# An antibody Fv against an Oligella nucleotidyltransferase domain

The target was a nucleotidyltransferase domain from Oligella, possibly one part of a larger protein.

Target sequence: MKPSELLKQNYSKLLELFAKYPEIEKARVFGSVSRGEDTEDSDLDIMITYPVGTCLFTLGGLQNDIEELFPSIKIDLINERHYPDTATSLMNLIYERKH

The site combined a helical face running from Leu56 to Glu67, a neighbouring loop at Pro51 to Gly53, a stretch carrying Lys74, Asp76 and Ile78, and the segment from Glu80 to Pro84. All structures and effects on binding described here came from a prediction model, and none was measured in a laboratory.

Starting Fv, numbered sequentially along each chain: VH: EVQLVQSGAEVKKPGASVKVSCKASGYTFTDYSIYWVRQAPGQGLEWIGEIYPKNGETNFNEKFKSRATLTVDTSTSTAYLELSSLRSEDTAVYYCARILLTHYWGQGTLVTVSS VL: DIQMTQSPSSLSASVGDRVTITCKASQNIFHSLAWFQQKPGKAPKGLIYSASNLLSGVPSRFSGSGSGTDFTLTISSLQPEDFATYYCQQTFFEPYTFGQGTKVEIK

This is the structural model for those sequences.
Amino acid sequence: MKPSELLKQNYSKLLELFAKYPEIEKARVFGSVSRGEDTEDSDLDIMITYPVGTCLFTLGGLQNDIEELFPSIKIDLINERHYPDTATSLMNLIYERKH
Amino acid sequence: EVQLVQSGAEVKKPGASVKVSCKASGYTFTDYSIYWVRQAPGQGLEWIGEIYPKNGETNFNEKFKSRATLTVDTSTSTAYLELSSLRSEDTAVYYCARILLTHYWGQGTLVTVSS
Amino acid sequence: DIQMTQSPSSLSASVGDRVTITCKASQNIFHSLAWFQQKPGKAPKGLIYSASNLLSGVPSRFSGSGSGTDFTLTISSLQPEDFATYYCQQTFFEPYTFGQGTKVEIK
């Protein structure tokens, strides 16, 4: 099953994981899934927004939780400020924390 | 297109301070962290810290936290590393880089600390 | 601090050889590993991020694999321009530590 299909099936559960960690401000999908070009072997690329200095518990916990939700695919979880290519405004925003 | 141009080599005495500049061009300066890394002669790479120009947030390797200051000037798209209380073991090439995983490194600034 | 240990410290190989460099993290860093190439007198150059994703402009003979604590950089057919020192770096949690480096010598 393609990552895009698994994302669709588990969308609300994924959003609950982001909400669980208060430091997580936004999440976007990018890469082949965001372009509609994914295959069964594709990664699921997720860009997140969190402050500098976010603790190890948050980062490790979030990564583990997402990998448990999607055990068959590689999860690329990268902060937008660390991403080697830009254009975050062109990616699919899937989560934004409300204030 | 993306360039990071650093200030020139410095020779300092123990106990002095040094301030290295890193001028960025070819991209939106506030979108990416600037990382500082050093490499002592004949040795590997050591991460010093990062600064996020959008809001000035910094994070440091604890080894340097008491002596290092990272700043930016967004009007000139320039990042600065200041290292105080210099010792001979601080002799190294100091690099700025745009984020962790990029082709975009500065050319390096040799800082020599000698009495 | 998360420690990164590379193997081997150096190697010699011929043009056309398959070269493998390994990197081990002292704790789980998931896929948060980068590989860099540094030629003498030059700044490092990024090759791979997130363990296996090639940076733009990096030749396809470079590949990365691994997750958790054990990671591998492979050069499928070594070229003369691949003479360099290679570093891994964990990008999971600060300080973002580097491996000690692996020097690749041609011949």
């Amino acid at each position: 099953m393609k990552p895009s299909e698994l994302l669709k099936q588990n969308y609300s559960k994924l959003l609950e994981l982001f909400a669980k960690y208060p430091e997580i401000e936004k999440a976007r999908v990018f890469g082949s899934v965001s372009r509609g070009e994914d295959t069964e072997d594709s990664d699921l690329d997720i860009m997140i927004t969190y402050p500098v200095g976010t603790c190890l518990f948050t980062l490790g916990g979030l990564q583990n939780d997402i990998e448990e939700l999607f055990p068959s695919i590689k999860i690329d979880l990268i902060n937008e400020r660390h991403y080697p290519d830009t254009a975050t405004s062109l990616m699919n925003l899937i989560y934004e924390r409300k204030h | 297109e993306v360039q990071l141009v650093q200030s020139g080599a410095e020779v300092k005495k123990p106990g002095a301070s040094v301030k290295v500049s890193c001028k960025a061009s070819g991209y939106t300066f506030t979108d990416y962290s600037i990382y500082w890394v050093r490499q002592a002669p004949g040795q590997g790479l050591e991460w010093i810290g990062e600064i996020y120009p959008k809001n000035g947030e910094t994070n440091f390797n604890e080894k340097f936290k008491s002596r290092a200051t990272l700043t930016v000037d967004t009007s000139t798209s320039t990042a600065y590393l200041e290292l105080s209380s210099l010792r001979s073991e601080d002799t190294a090439v100091y690099y700025c880089a745009r984020i962790l995983l990029t082709h975009y490194w500065g050319q390096g600034t040799l800082v020599t600390v000698s009495s | 601090d998360i420690q990164m240990t590379q193997s081997p410290s150096s190697l010699s190989a011929s043009v056309g050889d398959r070269v493998t460099i390994t990197c081990k993290a002292s704790q789980n860093i998931f896929h948060s590993l980068a590989w860099f190439q540094q030629k003498p007198g030059k700044a490092p150059k990024g090759l791979i991020y997130s363990a296996s994703n090639l940076l733009s402009g990096v030749p396809s003979r470079f590949s990365g694999s691994g997750s958790g604590t054990d990671f591998t950089l492979t050069i499928s057919s070594l070229q003369p321009e691949d003479f360099a020192t290679y570093y891994c770096q964990q990008t999971f949690f600060e300080p973002y530590t580097f491996g000690q480096g692996t020097k690749v010598e041609i011949k």

At the outset, the heavy chain gathered around target Arg81 and His82 and reached across to Val52. The light chain laid three phenylalanines against the helical face and met target Lys74 through its first and second CDRs.

## Light Gln27Leu/His31Asp

With light Gln27Leu/His31Asp, the mutant came out far behind the starting design in the prediction. Gln27 had only grazed target Leu56, while His31 had packed against target Lys74. An aspartate might seem a natural partner for that lysine, but it sacrifices the flat ring. No reliable complex emerged, and neither change could be blamed individually.

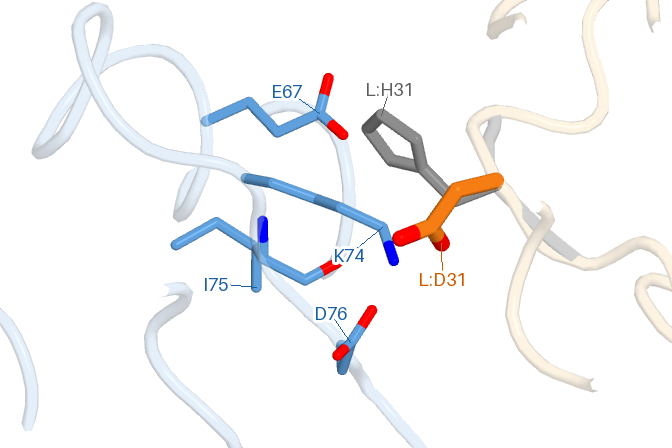
Light His31Asp near target Glu67, Lys74 and Asp76, with the old side chain in gray, the new one in orange and target residues in blue. Throughout, dashed lines are the polar contacts of just the one model drawn; only those that persist from model to model count as bonds in the text.

## Heavy Asp31Arg

Heavy Asp31Arg was predicted to bind much more weakly than the starting design. The aspartate had merely brushed target Arg81 and Thr86, yet the mutant could not be placed with confidence. Such faint contacts did not explain so large a loss.

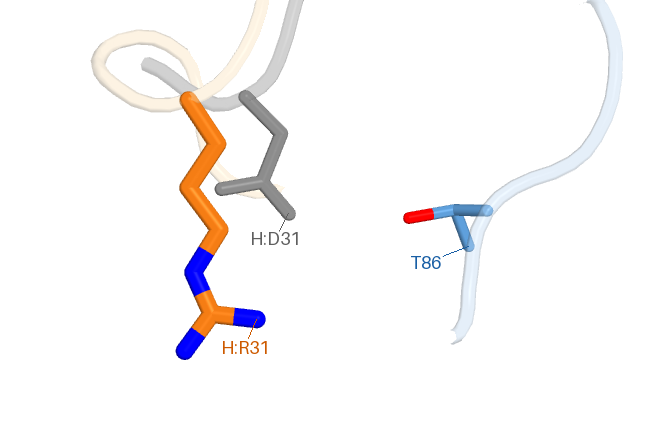
Heavy Asp31Arg beside target Thr86.

## Heavy Tyr32Met

Heavy Tyr32Met came out ahead in the prediction and became the running best. The tyrosine had rested on target Asp85 and Thr86, hydrogen-bonding to the latter. Methionine packed instead against target His82, Tyr83 and Pro84. Its flexible, nonpolar chain probably suited those rings well enough to outweigh both the lost bond and a new close approach between heavy Asp31 and the similarly charged target Asp85.

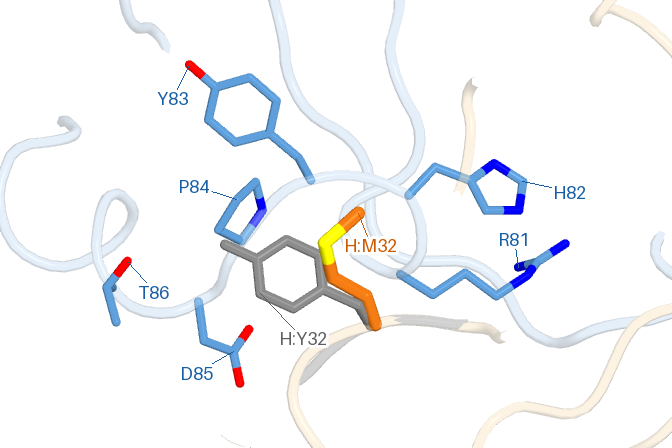
Heavy Tyr32Met with the target segment from Arg81 to Thr86.

## Heavy Tyr52Asp and light Phe92Leu

Combining heavy Tyr52Asp with light Phe92Leu put the mutant far behind the running best in the prediction, with no trustworthy binding position. Tyr52 had packed on target Arg81, and Phe92 on target Leu56, Leu59 and Gly60. An aromatic face can support an arginine in a way that a short carboxylate cannot, but with both rings removed together the cause remained open.

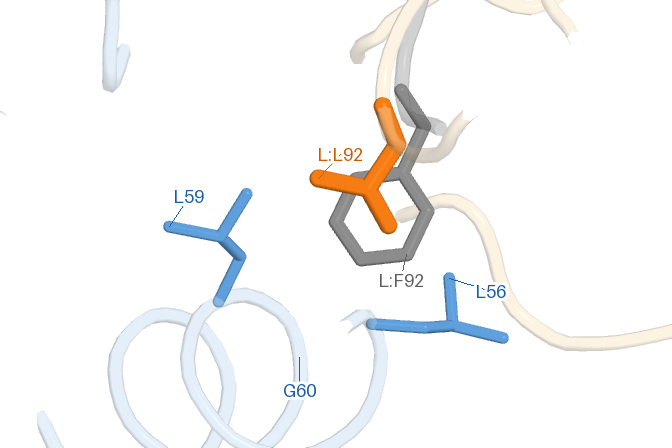
Light Phe92Leu against target Leu56, Leu59 and Gly60.

## Light Asn28Ile/Ser50Ile

Predicted binding was much weaker for light Asn28Ile/Ser50Ile. Asn28 had scarcely reached target Asn64, whereas Ser50 had shared a backbone hydrogen bond with target Lys74. Isoleucine keeps the backbone groups, but its branched bulk may have crowded this polar spot. The model settled on no convincing complex in which to check that idea.

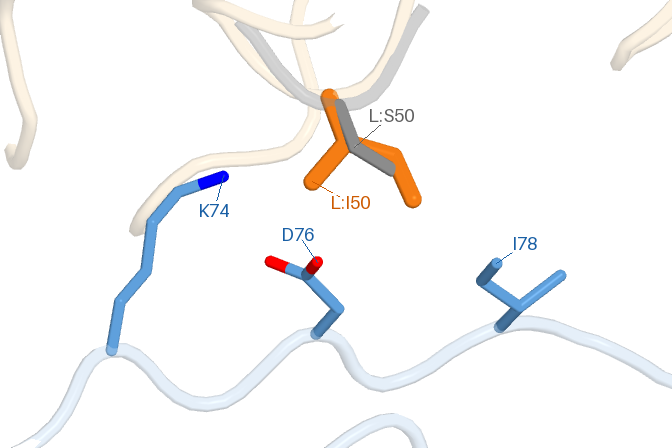
Light Ser50Ile near target Lys74, Asp76 and Ile78.

## Heavy Asp31Thr/Ile99Phe

The heavy Asp31Thr/Ile99Phe mutant also fell far behind in the prediction, and its placement was uncertain. Asp31 had lain against target Asp85, so threonine should have relieved a repulsion. Ile99 had packed on target His82, where a phenyl ring may have been too large. Since the previous replacement of Asp31 had also fared badly, either change could have been responsible.

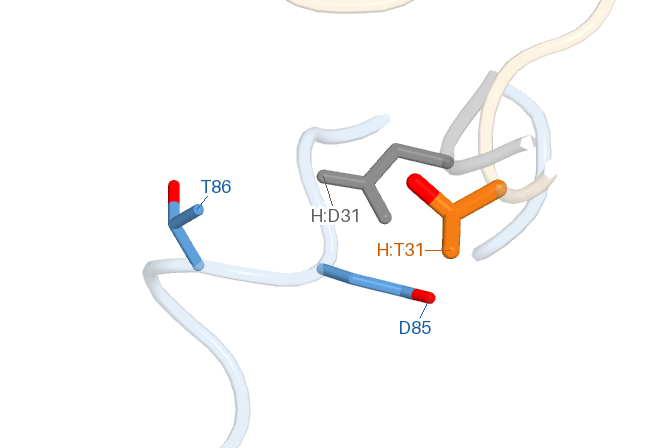
Heavy Asp31Thr beside target Asp85 and Thr86.

## Heavy Glu57Ser and light His31Lys

Heavy Glu57Ser together with light His31Lys was expected to bind far more weakly, and gave no dependable structure. Glu57 had packed on target Val52 and hydrogen-bonded to its backbone, a reach that serine probably could not match. The light-chain change again removed the ring beside target Lys74, this time bringing a positive charge.

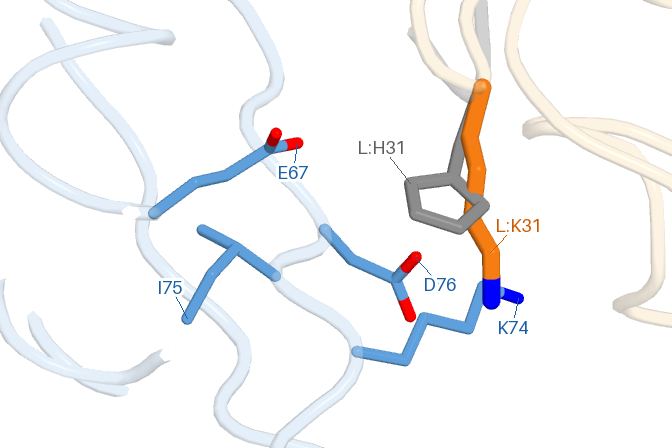
Light His31Lys near target Glu67, Lys74 and Asp76.

## Heavy Leu100Arg and light Phe92Tyr

The prediction placed heavy Leu100Arg with light Phe92Tyr far behind the running best. Leu100 had packed on target His82, and Phe92 on the patch formed by target Leu56, Leu59 and Gly60. Both changes brought polar groups into close packing contacts, which can be costly without partners for them. That remained an inference, because no confident arrangement was found.

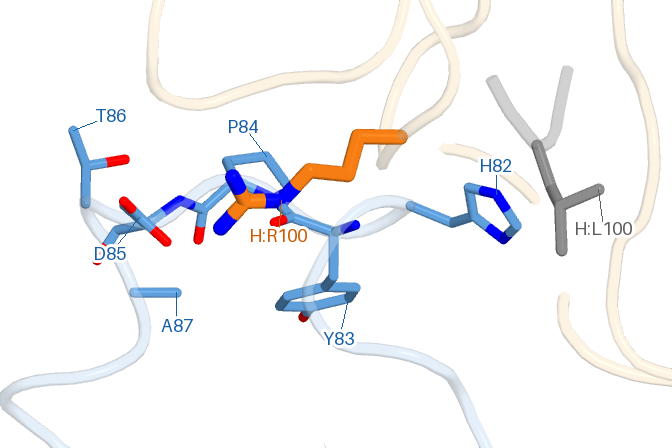
Heavy Leu100Arg with the target segment from His82 to Ala87.

## Heavy Ile99Gly and light Phe93Gly

Heavy Ile99Gly paired with light Phe93Gly was predicted to bind more tightly, and both changes were carried forward alongside heavy Met32. Ile99 had packed on target His82, and Phe93 on target Cys55, Leu56 and Leu59. The glycines made only glancing contact.

The gains appeared elsewhere. Heavy Met32 now reached target Arg81, heavy Glu50 packed on target Val52 as heavy Asn59 left it, and heavy Glu57 met target Pro51. The close approach of heavy Asp31 to target Asp85 also disappeared. Removing bulk may have let the Fv settle more comfortably, although neither glycine was tested alone.

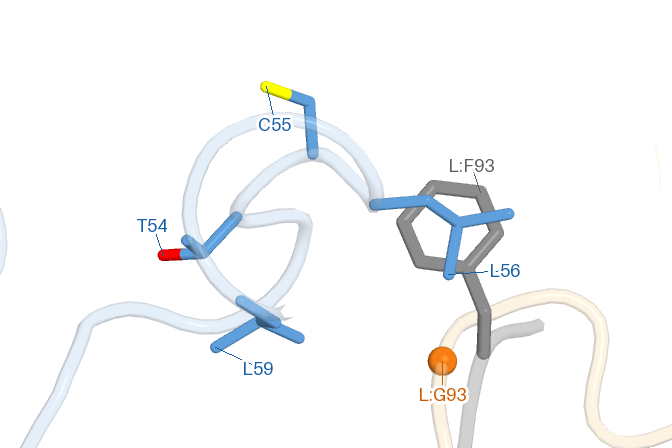
Light Phe93Gly near target Cys55, Leu56 and Leu59.

## Light Phe92Leu

On its own, light Phe92Leu came out ahead in the prediction and joined the running best. Leucine kept the packing on target Leu56 and Gly60 while giving up Leu59, so a compact aliphatic group apparently fitted this helix better than a ring. This cast suspicion on heavy Tyr52Asp in the earlier pairing, though that mutant had lacked the two glycines.

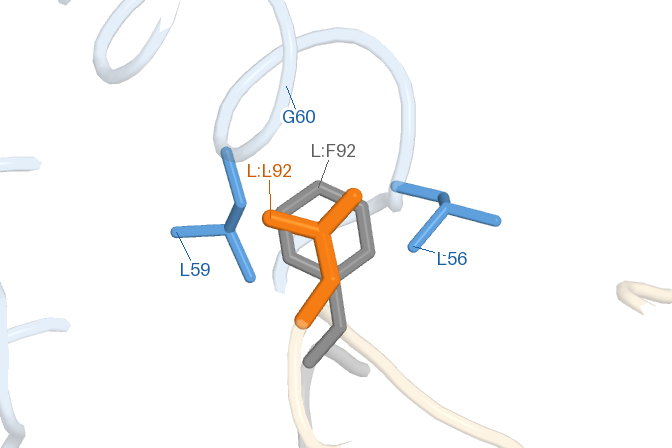
Light Phe92Leu beside target Leu56, Leu59 and Gly60.

## Heavy Thr102Glu

Heavy Thr102Glu left predicted binding essentially unchanged and was not kept. The threonine had made no consistent contact, and glutamate reached target Pro84. Meanwhile, heavy Tyr35 stopped packing on target His82, and light Asn53 lost its hydrogen bond to target Asp76. Proline offers a carboxylate no charge partner, and the modest gain and losses seemed to cancel.

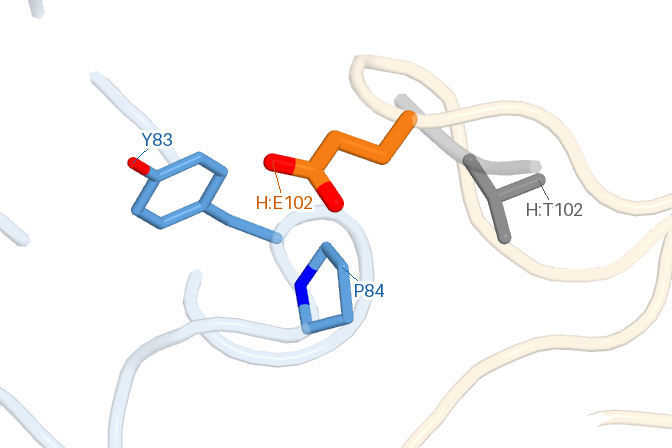
Heavy Thr102Glu near target Tyr83 and Pro84.

## Light His31Gln

Light His31Gln was predicted to bind much more weakly than the running best. Glutamine still packed on target Lys74 and even added hydrogen bonds to target Gln63 and Glu67, while light Leu92 slipped off target Gly60. These contacts did not readily account for the size of the drop. Every mutant lacking this histidine had done badly, suggesting that the ring itself helped position the light chain.

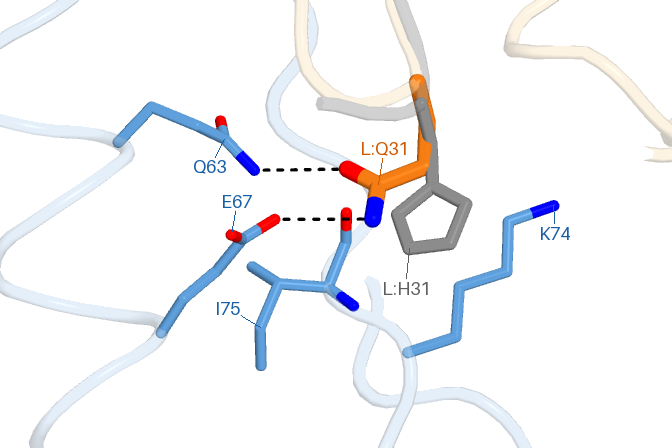
Light His31Gln among target Gln63, Glu67 and Lys74.

## Light Phe30Leu

With light Phe30Leu, the design dropped far behind in the prediction and no longer docked convincingly. Phe30 had spanned target Gly60, Gln63, Asn64 and Glu67. A glycine leaves an open patch on a helix that a broad ring can cover, and leucine probably could not fill it. The same swap had helped at light position 92, so its value depended on the local surface.

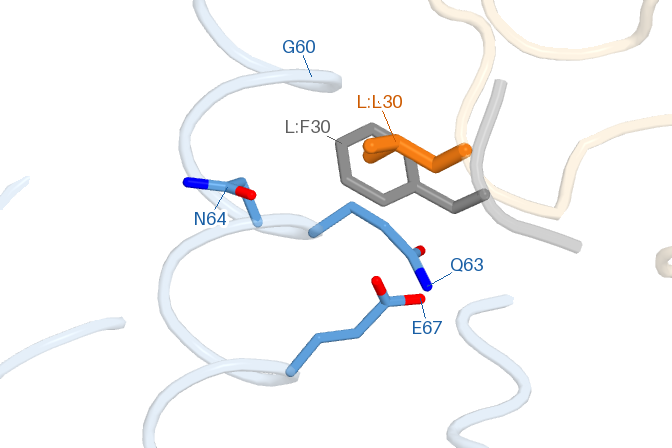
Light Phe30Leu against target Gly60, Gln63, Asn64 and Glu67.

## Heavy Glu50His

Much weaker binding was predicted for heavy Glu50His, which yielded no credible complex. Glu50 had formed a salt bridge with target Arg81 and packed on target Val52. Histidine cannot supply the negative charge, so losing that ion pair was the likeliest cause.

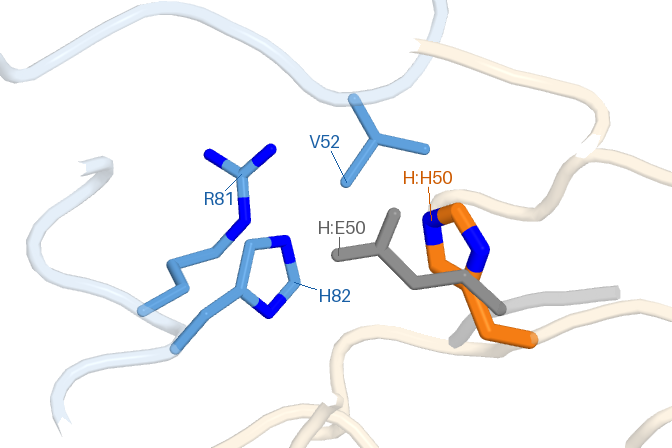
Heavy Glu50His near target Val52, Arg81 and His82.

## Heavy Leu100Tyr and light Asn53Arg

The mutant carrying heavy Leu100Tyr and light Asn53Arg came out behind in the prediction. Tyrosine packed on target His82 and Pro84 but lost the backbone hydrogen bond that Leu100 had made with His82. Arginine traded hydrogen bonds to target Lys74 and Asp76 for salt bridges with target Asp43, Asp45 and Asp76, while bringing its charge close to Lys74.

Heavy Leu101 and light Tyr49 both left target Ile78, and light Leu92 left target Gly60. The new ion pairs apparently did not repay the disturbance, though the two changes could not be separated.

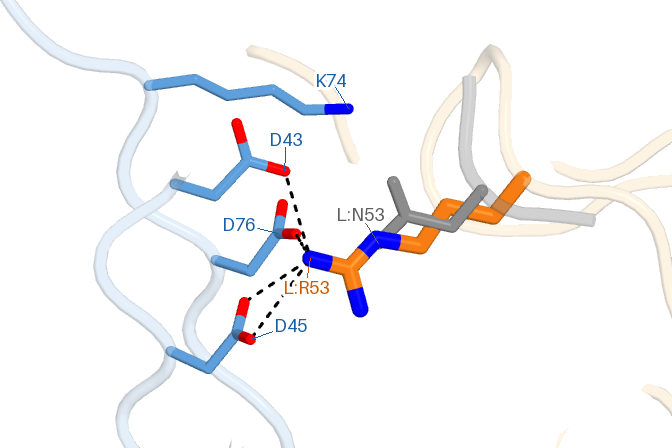
Light Asn53Arg among target Asp43, Asp45, Lys74 and Asp76.

## The resulting design

The overall best carried heavy Tyr32Met/Ile99Gly and light Phe92Leu/Phe93Gly. It came out far ahead of the start in the prediction, with a confidently modelled interface.

Final sequence: VH: EVQLVQSGAEVKKPGASVKVSCKASGYTFTDMSIYWVRQAPGQGLEWIGEIYPKNGETNFNEKFKSRATLTVDTSTSTAYLELSSLRSEDTAVYYCARGLLTHYWGQGTLVTVSS VL: DIQMTQSPSSLSASVGDRVTITCKASQNIFHSLAWFQQKPGKAPKGLIYSASNLLSGVPSRFSGSGSGTDFTLTISSLQPEDFATYYCQQTLGEPYTFGQGTKVEIK

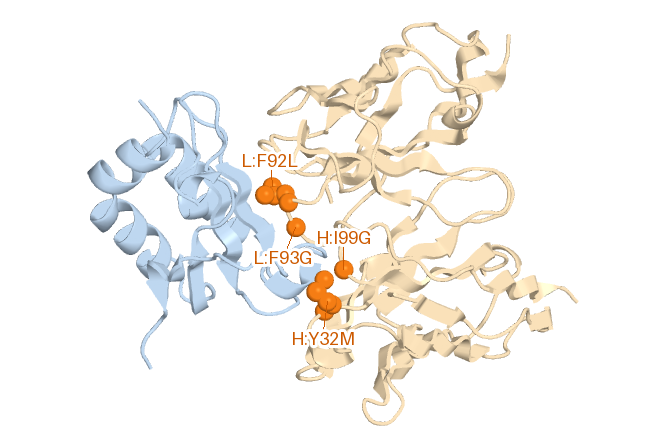
The whole final complex, with the target in pale blue, the binder in pale orange and side chains differing from the start as orange spheres.

## What this target wants from a binder

The predictions favored a close fit around target Arg81 to Pro84: a flexible, nonpolar methionine at heavy 32, an acid at heavy 50 to pair with Arg81, and tyrosines at heavy 35 and 52. Heavy Ser33, Leu100 and Leu101 held this segment through backbone hydrogen bonds, while heavy Glu57 bonded to the backbone of target Val52.

On the light chain, they favored a broad aromatic ring at position 30 and a compact leucine at 92 against the helix, with His31 and the small polar residues at 50, 52 and 53 around target Lys74. Glycines at heavy 99 and light 93 were favored as a pair.

The clearest things to avoid were shrinking light Phe30, replacing light His31 or heavy Glu50, and putting arginine at heavy 31. Added bulk at heavy 99 or 100 was suspect, although it was only tried in combination. Extra hydrogen bonds or salt bridges brought no predicted benefit when existing packing was lost along the way.